# Fitting a helical minibinder to a DndE family protein

The site on this target, a DndE family protein from Erysipelotrichales, mixes aliphatic and aromatic side chains with polar and charged ones. A binder must cover the oily patches while leaving polar groups either a partner or access to water.

Target sequence: MVQRIKISNKATDYLDKMQNKLHLSSKAAILRICISLSLNDSTLLNGTFLYDNNNGFDISLDTLFGDYSVFFEGLIKNHYKKEMTDKEYVEQVIGHIERGIVILYGEFATTNTTHELIKRLVDDYR

Starting minibinder, 66 residues: VKLSEKEKKERLDLEIEYLLLKRLKKALKKIIKSKKSSREIKEIARAFVEILEKLMDKIEEELRKN

Here is the predicted structure of the unmutated complex.
């Protein structure tokens, strides 16, 4: 699949800040965590996260998901009530990134070390 | 030991990947427990959990080598 996405300028700013402070080599790895955080929220995305003028970070779905594309596709489509077109899937991916990056940045902003952040995100009580 | 900045980044990347796999496994286990999931969906989710567990074991081993 050759589909590409763009995220908002705000999400891109959060992504850049986190990548720099956490010393991570891959923006895709951060975005995958964001999606996983958003998927923990049972609230369905109904287009409230669609940004018509997304001008930020641009990535292909293949690079975004890497080896885990089948897992993300299954998890995302499992939450949708009907058959999902490619366009609908892409819109859901963007929405989960936008929702998840706000969640991750909130955790990031209240932690002092990368190790502390990782421990918080692995917490089984969540 | 004195890890280079490159080596520290590589270990951190592995830790982040492990975090992702743990979160995906947790999401799949919720599907397995759900009464809304069909038997076929639960079987697929169980197979995915097994794959994730093997990948997590490999990452744990890599992290221990260094």
């Amino acid at each position: 699949m050759v589909q590409r996405i763009k995220i908002s300028n705000k999400a891109t700013d959060y992504l850049d800040k986190m990548q720099n402070k956490l010393h991570l080599s891959s923006k895709a790895a951060i975005l995958r965590i964001c999606i996983s955080l958003s998927l923990n929220d049972s609230t369905l995305l109904n287009g409230t996260f669609l940004y018509d003028n997304n001008n930020g970070f641009d990535i292909s779905l293949d690079t975004l998901f890497g080896d885990y594309s089948v897992f993300f596709e299954g998890l995302i489509k499992n939450h949708y009530k009907k058959e999902m077109t490619d366009k609908e899937y892409v819109e859901q991916v963007i929405g989960h990134i936008e929702r998840g990056i706000v969640i991750l940045y909130g955790e990031f902003a209240t932690t002092n070390t990368t190790h502390e952040l990782i421990k918080r995100l692995v917490d089984d009580y969540r | 030991v004195k890890l280079s900045e490159k080596e520290k980044k590589e270990r951190l990347d592995l830790e982040i990947e492990y975090l992702l796999l743990k979160r995906l496994k947790k999401a799949l286990k919720k599907i397995i427990k759900s009464k809304k999931s069909s038997r076929e969906i639960k079987e697929i989710a169980r197979a995915f959990v097994e794959i994730l567990e093997k990948l997590m074991d490999k990452i744990e081993e890599e992290l221990r080598k260094n």

The binder's first helix runs across the site, from target Leu24 to target Asn40, while its second helix rests against target Val70 and Phe71. All structures and binding changes here come from computer prediction, not laboratory measurement. Each step edits the baseline, meaning the best design so far.

## Step 1: leucine 19 to tryptophan

Changing leucine 19 to tryptophan sends computed binding far down. Binder Leu19, on the first helix, nestles among target Ile33, Leu121 and Val122. The variant has no reliable bound structure, but the bulky indole plausibly overfills this pocket.

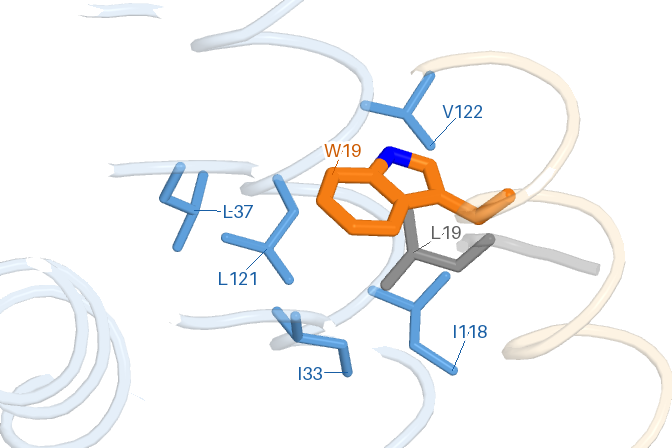
Leucine 19 (gray) to tryptophan (orange), with target Ile33, Leu121 and Val122 among the residues in blue. Only one of the repeated predictions is pictured each time, with dashes for its possible hydrogen bonds; the discussion ignores those that don't recur across predictions.

## Step 2: aspartate 13 to alanine, phenylalanine 48 to tryptophan

Together, aspartate 13 to alanine and phenylalanine 48 to tryptophan score far below the baseline. Binder Asp13 hydrogen-bonds to target Ser25, which alanine's side chain cannot do, and binder Phe48 lies against target Val70 and Phe71. With no dependable model of the complex, either the missing bond or the larger ring could be responsible.

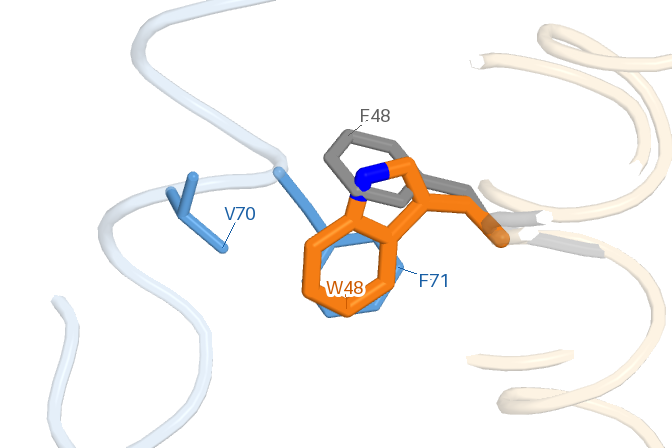
Phenylalanine 48 to tryptophan, superposed on the earlier pose beside target Val70 and Phe71.

## Step 3: isoleucine 16 to leucine, leucine 19 to serine

The predicted effect of isoleucine 16 to leucine with leucine 19 to serine is strongly negative. Binder Ile16 covers target Leu24 and Ile118, one turn from binder Leu19. The variant cannot be placed with confidence. A small polar serine probably leaves the oily pocket underfilled, though the leucine may contribute too.

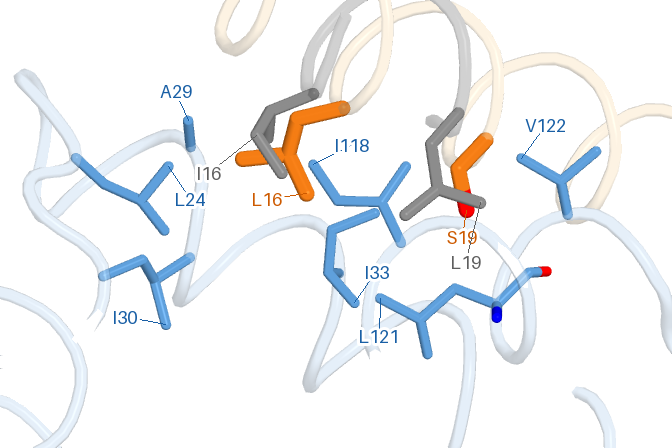
Isoleucine 16 to leucine and leucine 19 to serine, near target Leu24, Ile33, Ile118 and Val122.

## Step 4: glutamate 17 to methionine, leucine 20 to glutamate

Pairing glutamate 17 to methionine with leucine 20 to glutamate is predicted to be very harmful. Binder Glu17 hydrogen-bonds to target Tyr68, and binder Leu20 sits among target Arg32, Ile33, Tyr68 and Phe72. No trustworthy arrangement emerges. Burying a carboxylate at position 20 is probably costly even near arginine, but methionine also forfeits a polar contact.

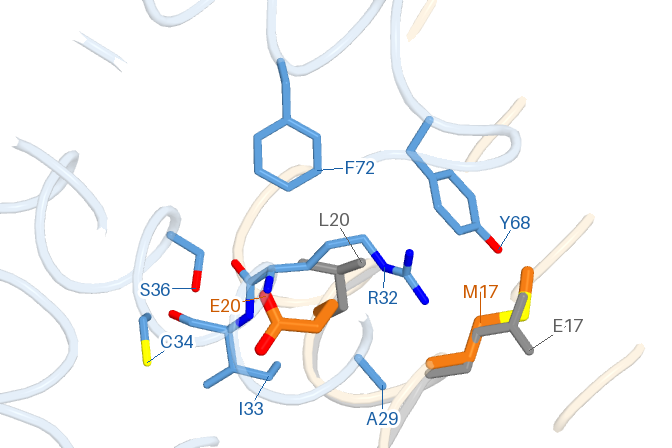
Leucine 20 to glutamate and glutamate 17 to methionine, overlaid on the earlier pose with target Arg32, Ile33, Tyr68 and Phe72.

## Step 5: phenylalanine 48 to asparagine

Phenylalanine 48 to asparagine scores about level with the baseline and is not kept. Binder Asn48 still touches target Phe71 but not Val70. Elsewhere, binder Lys26 and Leu28 let go of target Asp124 and Phe71, respectively. A large ring at position 48 appears dispensable.

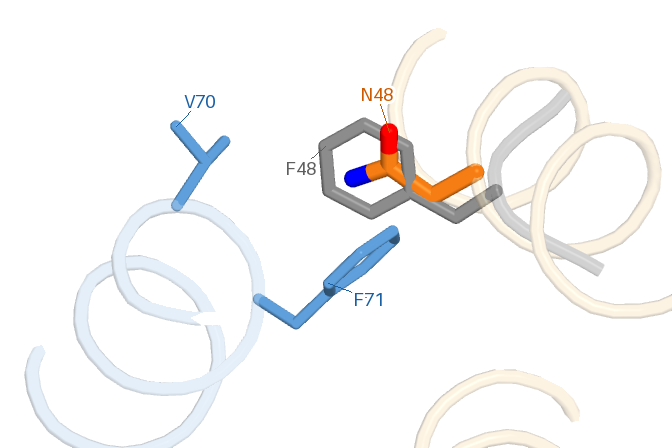
Phenylalanine 48 to asparagine, beside target Val70 and Phe71.

## Step 6: glutamate 17 to methionine, lysine 26 to tryptophan

Computed binding goes down sharply with glutamate 17 to methionine and lysine 26 to tryptophan. Both original side chains make hydrogen bonds, to target Tyr68 and the backbone of target Asp124, respectively. Losing these may matter, but the variant's placement is too uncertain to tell.

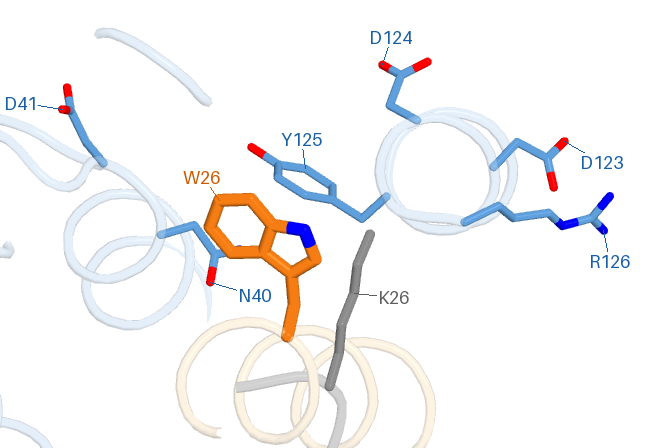
Lysine 26 to tryptophan, near target Asn40, Asp124 and Tyr125.

## Step 7: aspartate 13 to glycine, leucine 55 to glutamine

Aspartate 13 to glycine with leucine 55 to glutamine has a large negative predicted effect. Binder position 55 only grazes target Tyr68 either way, whereas position 13 loses its bond to target Ser25. The binder shifts, pulling its Leu12 off target Leu24 and Thr114 and its Ile16 off target Ile118, while new contacts form elsewhere. Glycine, which also destabilizes helices, is the likelier cause, though it is not tested alone.

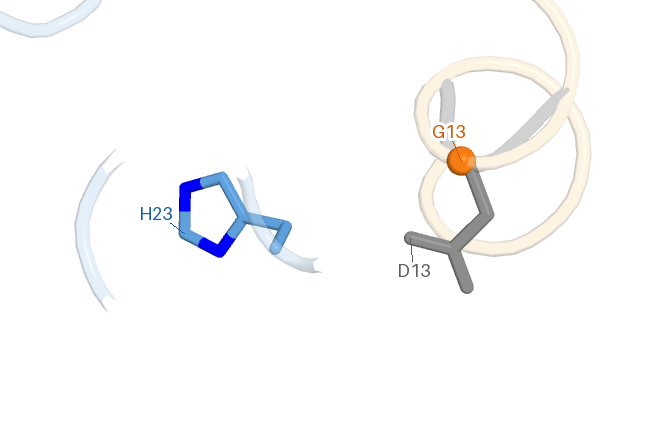
Aspartate 13 to glycine near target His23, with the old binder superposed on the new pose.

## Step 8: glutamate 17 to aspartate

Shortening glutamate 17 to aspartate is predicted to be harmless, but no better, so the baseline stands. The acid leaves target Tyr68 for a salt bridge with target Arg32, apparently a fair exchange. Binder Lys26 and Leu28 again lose contact with target Asp124 and Phe71.

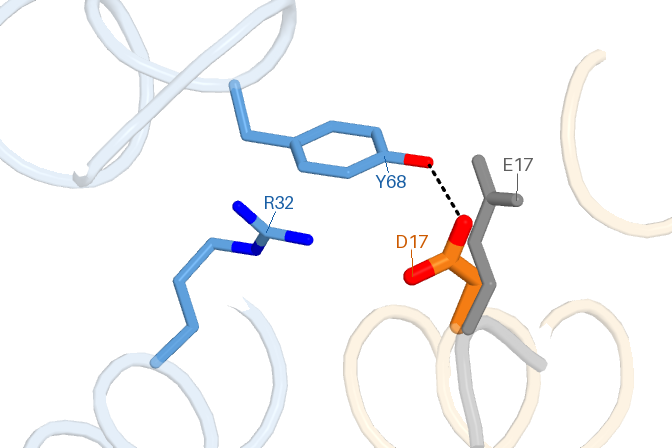
Glutamate 17 to aspartate, with target Arg32 and Tyr68.

## Step 9: lysine 26 to glutamate

With lysine 26 changed to glutamate, the design scores below the baseline. Binder Glu26 and Arg23 gain contact with target Tyr125, but the hydrogen bond to the backbone of target Asp124 disappears. Glutamate cannot donate that bond, and its charge may be unwelcome beside the target's aspartates.

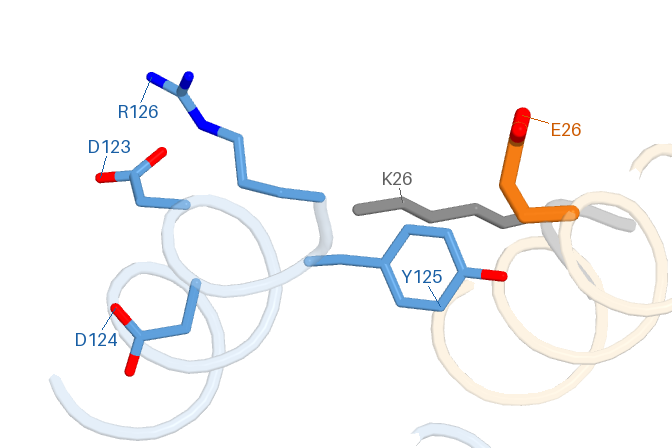
Lysine 26 to glutamate, near target Asp123, Asp124 and Tyr125.

## Step 10: isoleucine 16 to valine, lysine 26 to phenylalanine

Computed binding goes up with isoleucine 16 to valine and lysine 26 to phenylalanine, and both enter the baseline. Binder Val16 keeps target Ile118 but releases target Leu24, while binder Phe26 merely brushes target Asn40. The gains lie nearby: binder Glu15 hydrogen-bonds to target His115, and binder Leu19 reaches target Ile118. The helix may settle more snugly, though neither edit can be credited separately.

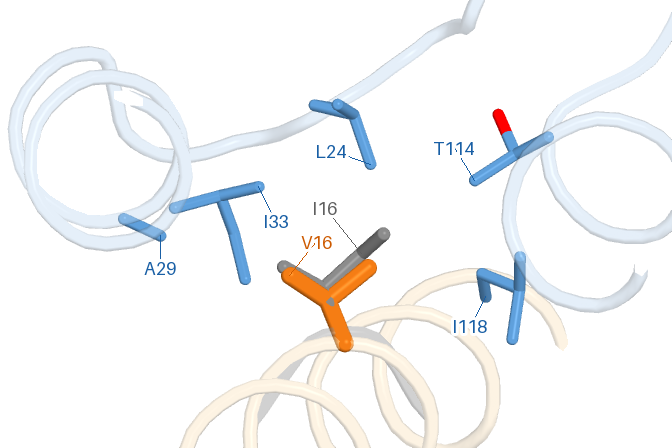
Isoleucine 16 to valine, among target Leu24, Ile33 and Ile118.

## Step 11: lysine 22 to threonine, phenylalanine 48 to histidine

Lysine 22 to threonine and phenylalanine 48 to histidine are together predicted to be helpful, and both carry forward. Binder Thr22 gives up lysine's contact with target Val122, while binder His48 covers target Val70 and Phe71 as phenylalanine does. The contacts do not explain the gain.

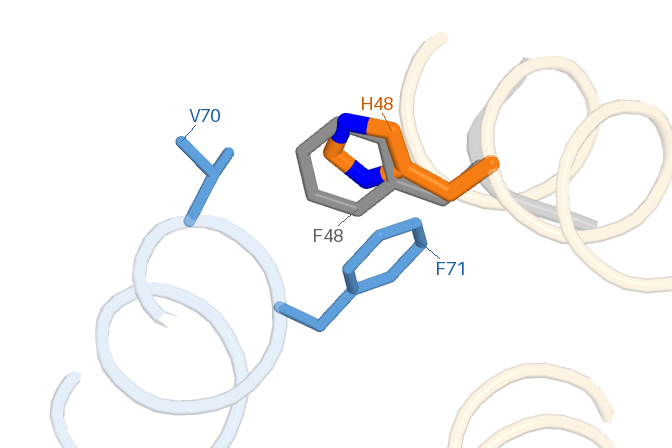
Phenylalanine 48 to histidine, beside target Val70 and Phe71.

## Step 12: glutamate 17 to aspartate

On this newer baseline, glutamate 17 to aspartate leaves computed binding essentially unchanged and is not adopted. Binder Asp17 now forms the salt bridge with target Arg32 while keeping the hydrogen bond to target Tyr68. The charge pair may only repay the cost of shedding water.

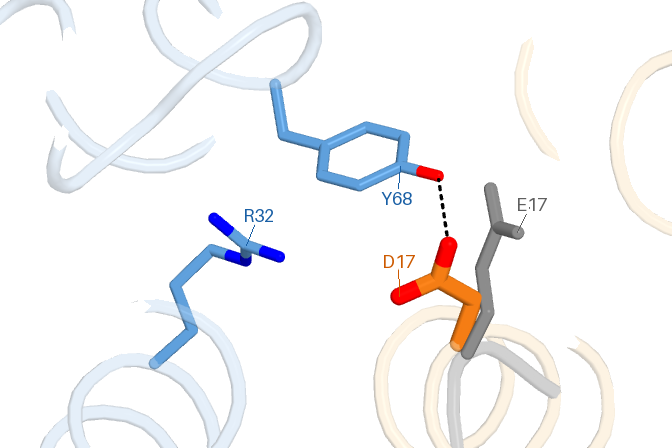
Glutamate 17 to aspartate, near target Arg32 and Tyr68.

## Step 13: leucine 52 to tryptophan

Enlarging leucine 52 to tryptophan is predicted to be severely harmful. This second-helix position still meets target Phe71, but contacts along the first helix rearrange. Despite some gains, binder Leu19 leaves target Ile118, binder Leu28 leaves target Leu75, and binder Arg23 loses its bond to the backbone of target Leu121. The indole may act as a wedge.

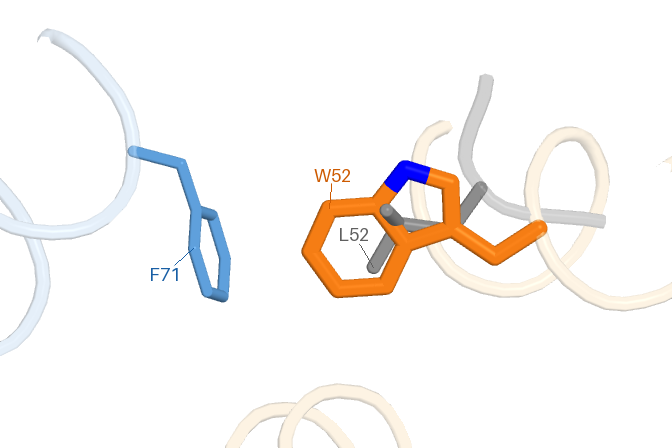
Leucine 52 to tryptophan, with target Phe71.

## Step 14: leucine 12 to valine, alanine 27 to glycine

The predicted effect is negative for leucine 12 to valine plus alanine 27 to glycine. Binder Val12 retains target Thr114 but falls short of target Leu24, and binder Gly27 scarcely reaches target Leu75, where alanine's methyl group rests. Both edits remove nonpolar surface, so either could account for the decline.

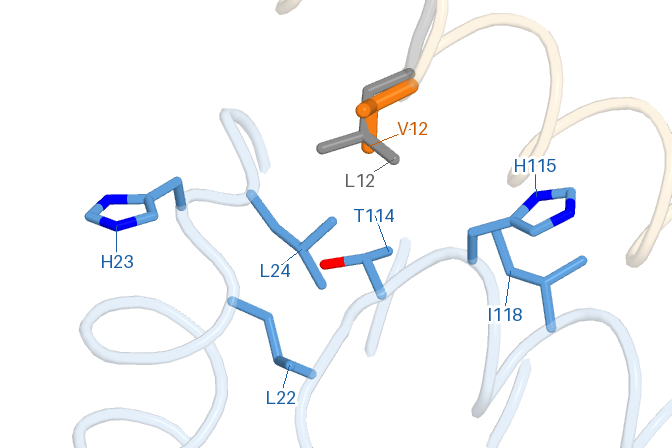
Leucine 12 to valine, near target Leu24 and Thr114.

## Step 15: leucine 12 to alanine, leucine 19 to glutamate

A design with leucine 12 to alanine and leucine 19 to glutamate scores far below the baseline. Binder Ala12 loses target Leu24, while binder Glu19 loses target Val122 but stays among target Ile33, Ile118 and Leu121. Binder Arg23 also stops hydrogen-bonding to target Ser36. A charge surrounded by hydrocarbon is the likely main cost, although the edits are not separated.

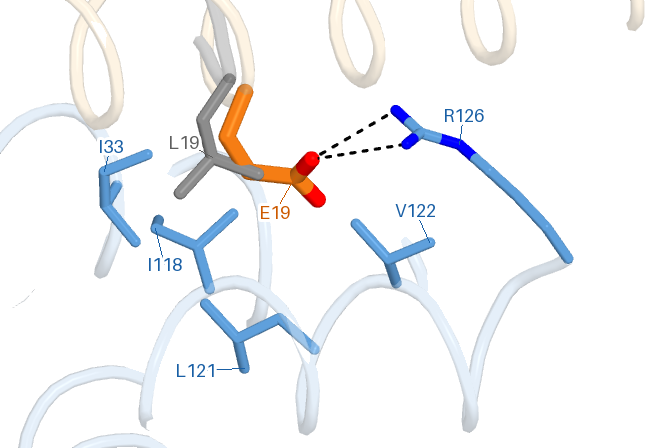
Leucine 19 to glutamate, among target Ile33, Ile118, Leu121 and Val122.

## Step 16: leucine 24 to threonine, isoleucine 51 to valine

Editing the binder's leucine 24 to threonine and isoleucine 51 to valine drives computed binding steeply down. The original side chains lean on target Phe72 and Phe71, respectively. No convincing complex is predicted, perhaps because the smaller replacements cover these rings poorly.

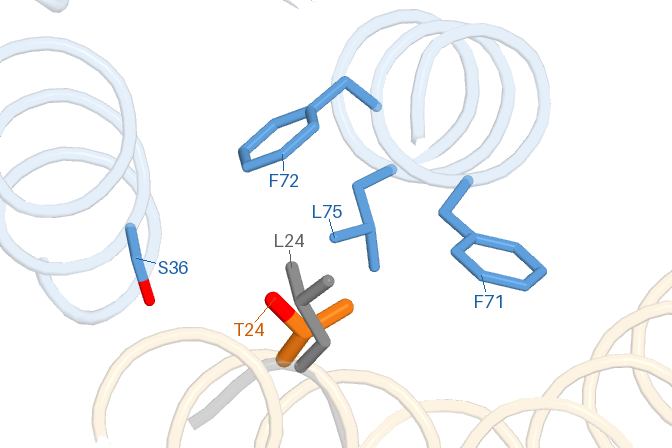
Binder leucine 24 to threonine, near target Phe71, Phe72 and Leu75.

## Step 17: lysine 9 to proline, glutamate 17 to aspartate

The predicted effect of lysine 9 to proline with glutamate 17 to aspartate is neutral, and neither is kept. Binder Pro9 drops lysine's contact with target Ser25, while binder Asp17 pairs with target Arg32 and touches target Tyr68 without hydrogen-bonding. Proline usually disrupts helices, but may be tolerated here because it sits early in the helix, at the interface's edge.

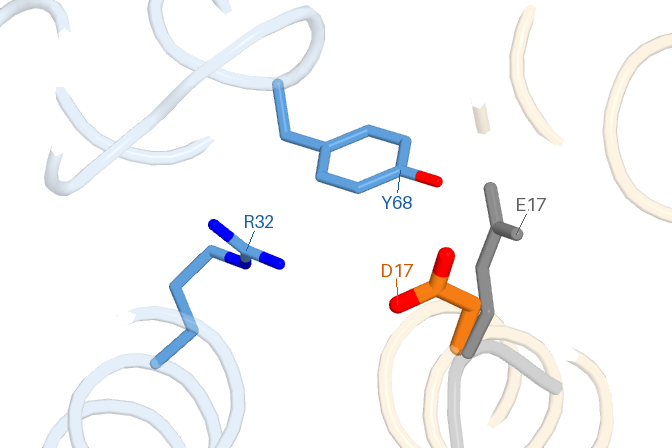
Glutamate 17 to aspartate, alongside target Arg32 and Tyr68.

## Step 18: arginine 23 to isoleucine

Arginine 23 to isoleucine scores above the baseline and joins it. Binder Arg23 hydrogen-bonds to target Ser36, Tyr125 and the Leu121 backbone. Isoleucine surrenders those bonds yet still fits against target Ser36, Leu37 and Tyr125, and its backbone bonds to target Asn40. Binder Glu15 and Tyr18 gain target Ile118 and Val122, respectively, though binder Leu20 loses target Phe72. A compact nonpolar group is probably cheaper to bury here than a flexible charged one.

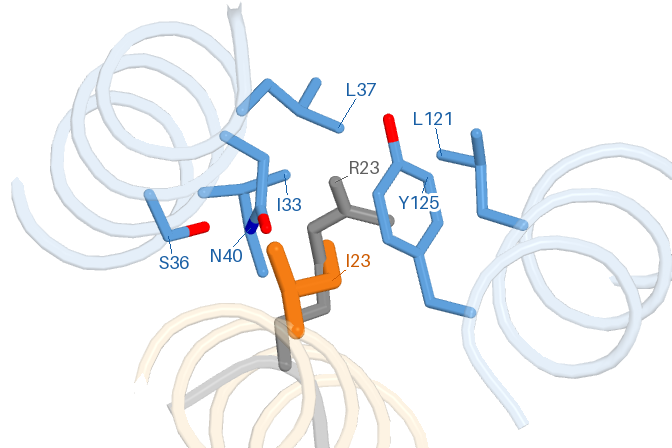
Arginine 23 to isoleucine, among target Ser36, Leu37, Asn40 and Tyr125.

## Step 19: glutamate 17 to tryptophan

Glutamate 17 to tryptophan is predicted to be harmful. The indole touches target Tyr68 without the hydrogen bond, and binder Leu20 and Leu21 both lose that tyrosine. The large ring seems to displace its neighbors' packing.

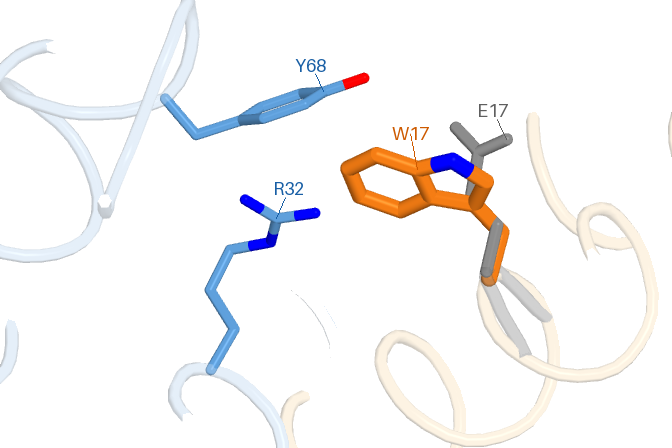
Glutamate 17 to tryptophan, with target Arg32 and Tyr68.

## The resulting design and what the target wants

The best design, from step 18, scores far above the start. It carries isoleucine 16 to valine, lysine 22 to threonine, arginine 23 to isoleucine, lysine 26 to phenylalanine and phenylalanine 48 to histidine.

Final sequence: VKLSEKEKKERLDLEVEYLLLTILKFALKKIIKSKKSSREIKEIARAHVEILEKLMDKIEEELRKN

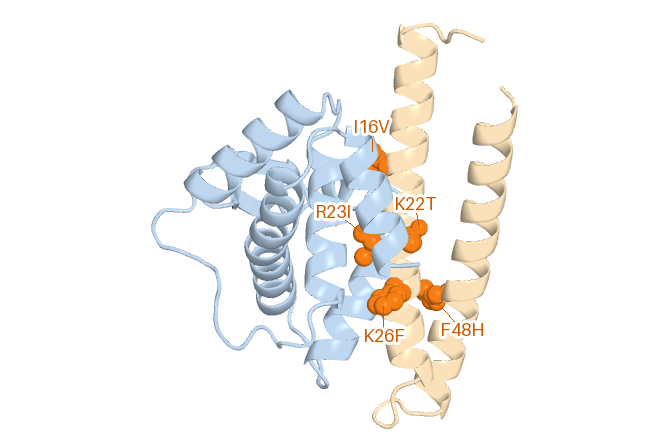
The final complex, with the target pale blue, the binder pale orange and side chains that differ from the start as orange spheres.

The predictions favor a stripe of medium-sized aliphatic side chains on the binder's first helix. Binder Leu19 fills the pocket of target Ile33, Ile118, Leu121 and Val122, and binder Leu20, Ile23 and Leu24 extend the cover to target Leu37, Tyr68 and Phe72. Binder Leu12 and Ala27 flank this stripe, while binder Ile51 and Leu52 hold target Phe71.

Around that core, the predictions favor an acid at binder position 17, of either length, facing target Tyr68 and Arg32. Binder Asp13 looks worth keeping, though it is only ever replaced alongside another edit. Binder position 48 accepts polar side chains, and position 26 accommodates phenylalanine, which ends up against target Tyr125.

They disfavor tryptophan at binder positions 17, 19 and 52 and glutamate at 26. Less directly, the paired edits warn against polar or charged groups at binder positions 19, 20 and 24, and against glycine along the contact helix.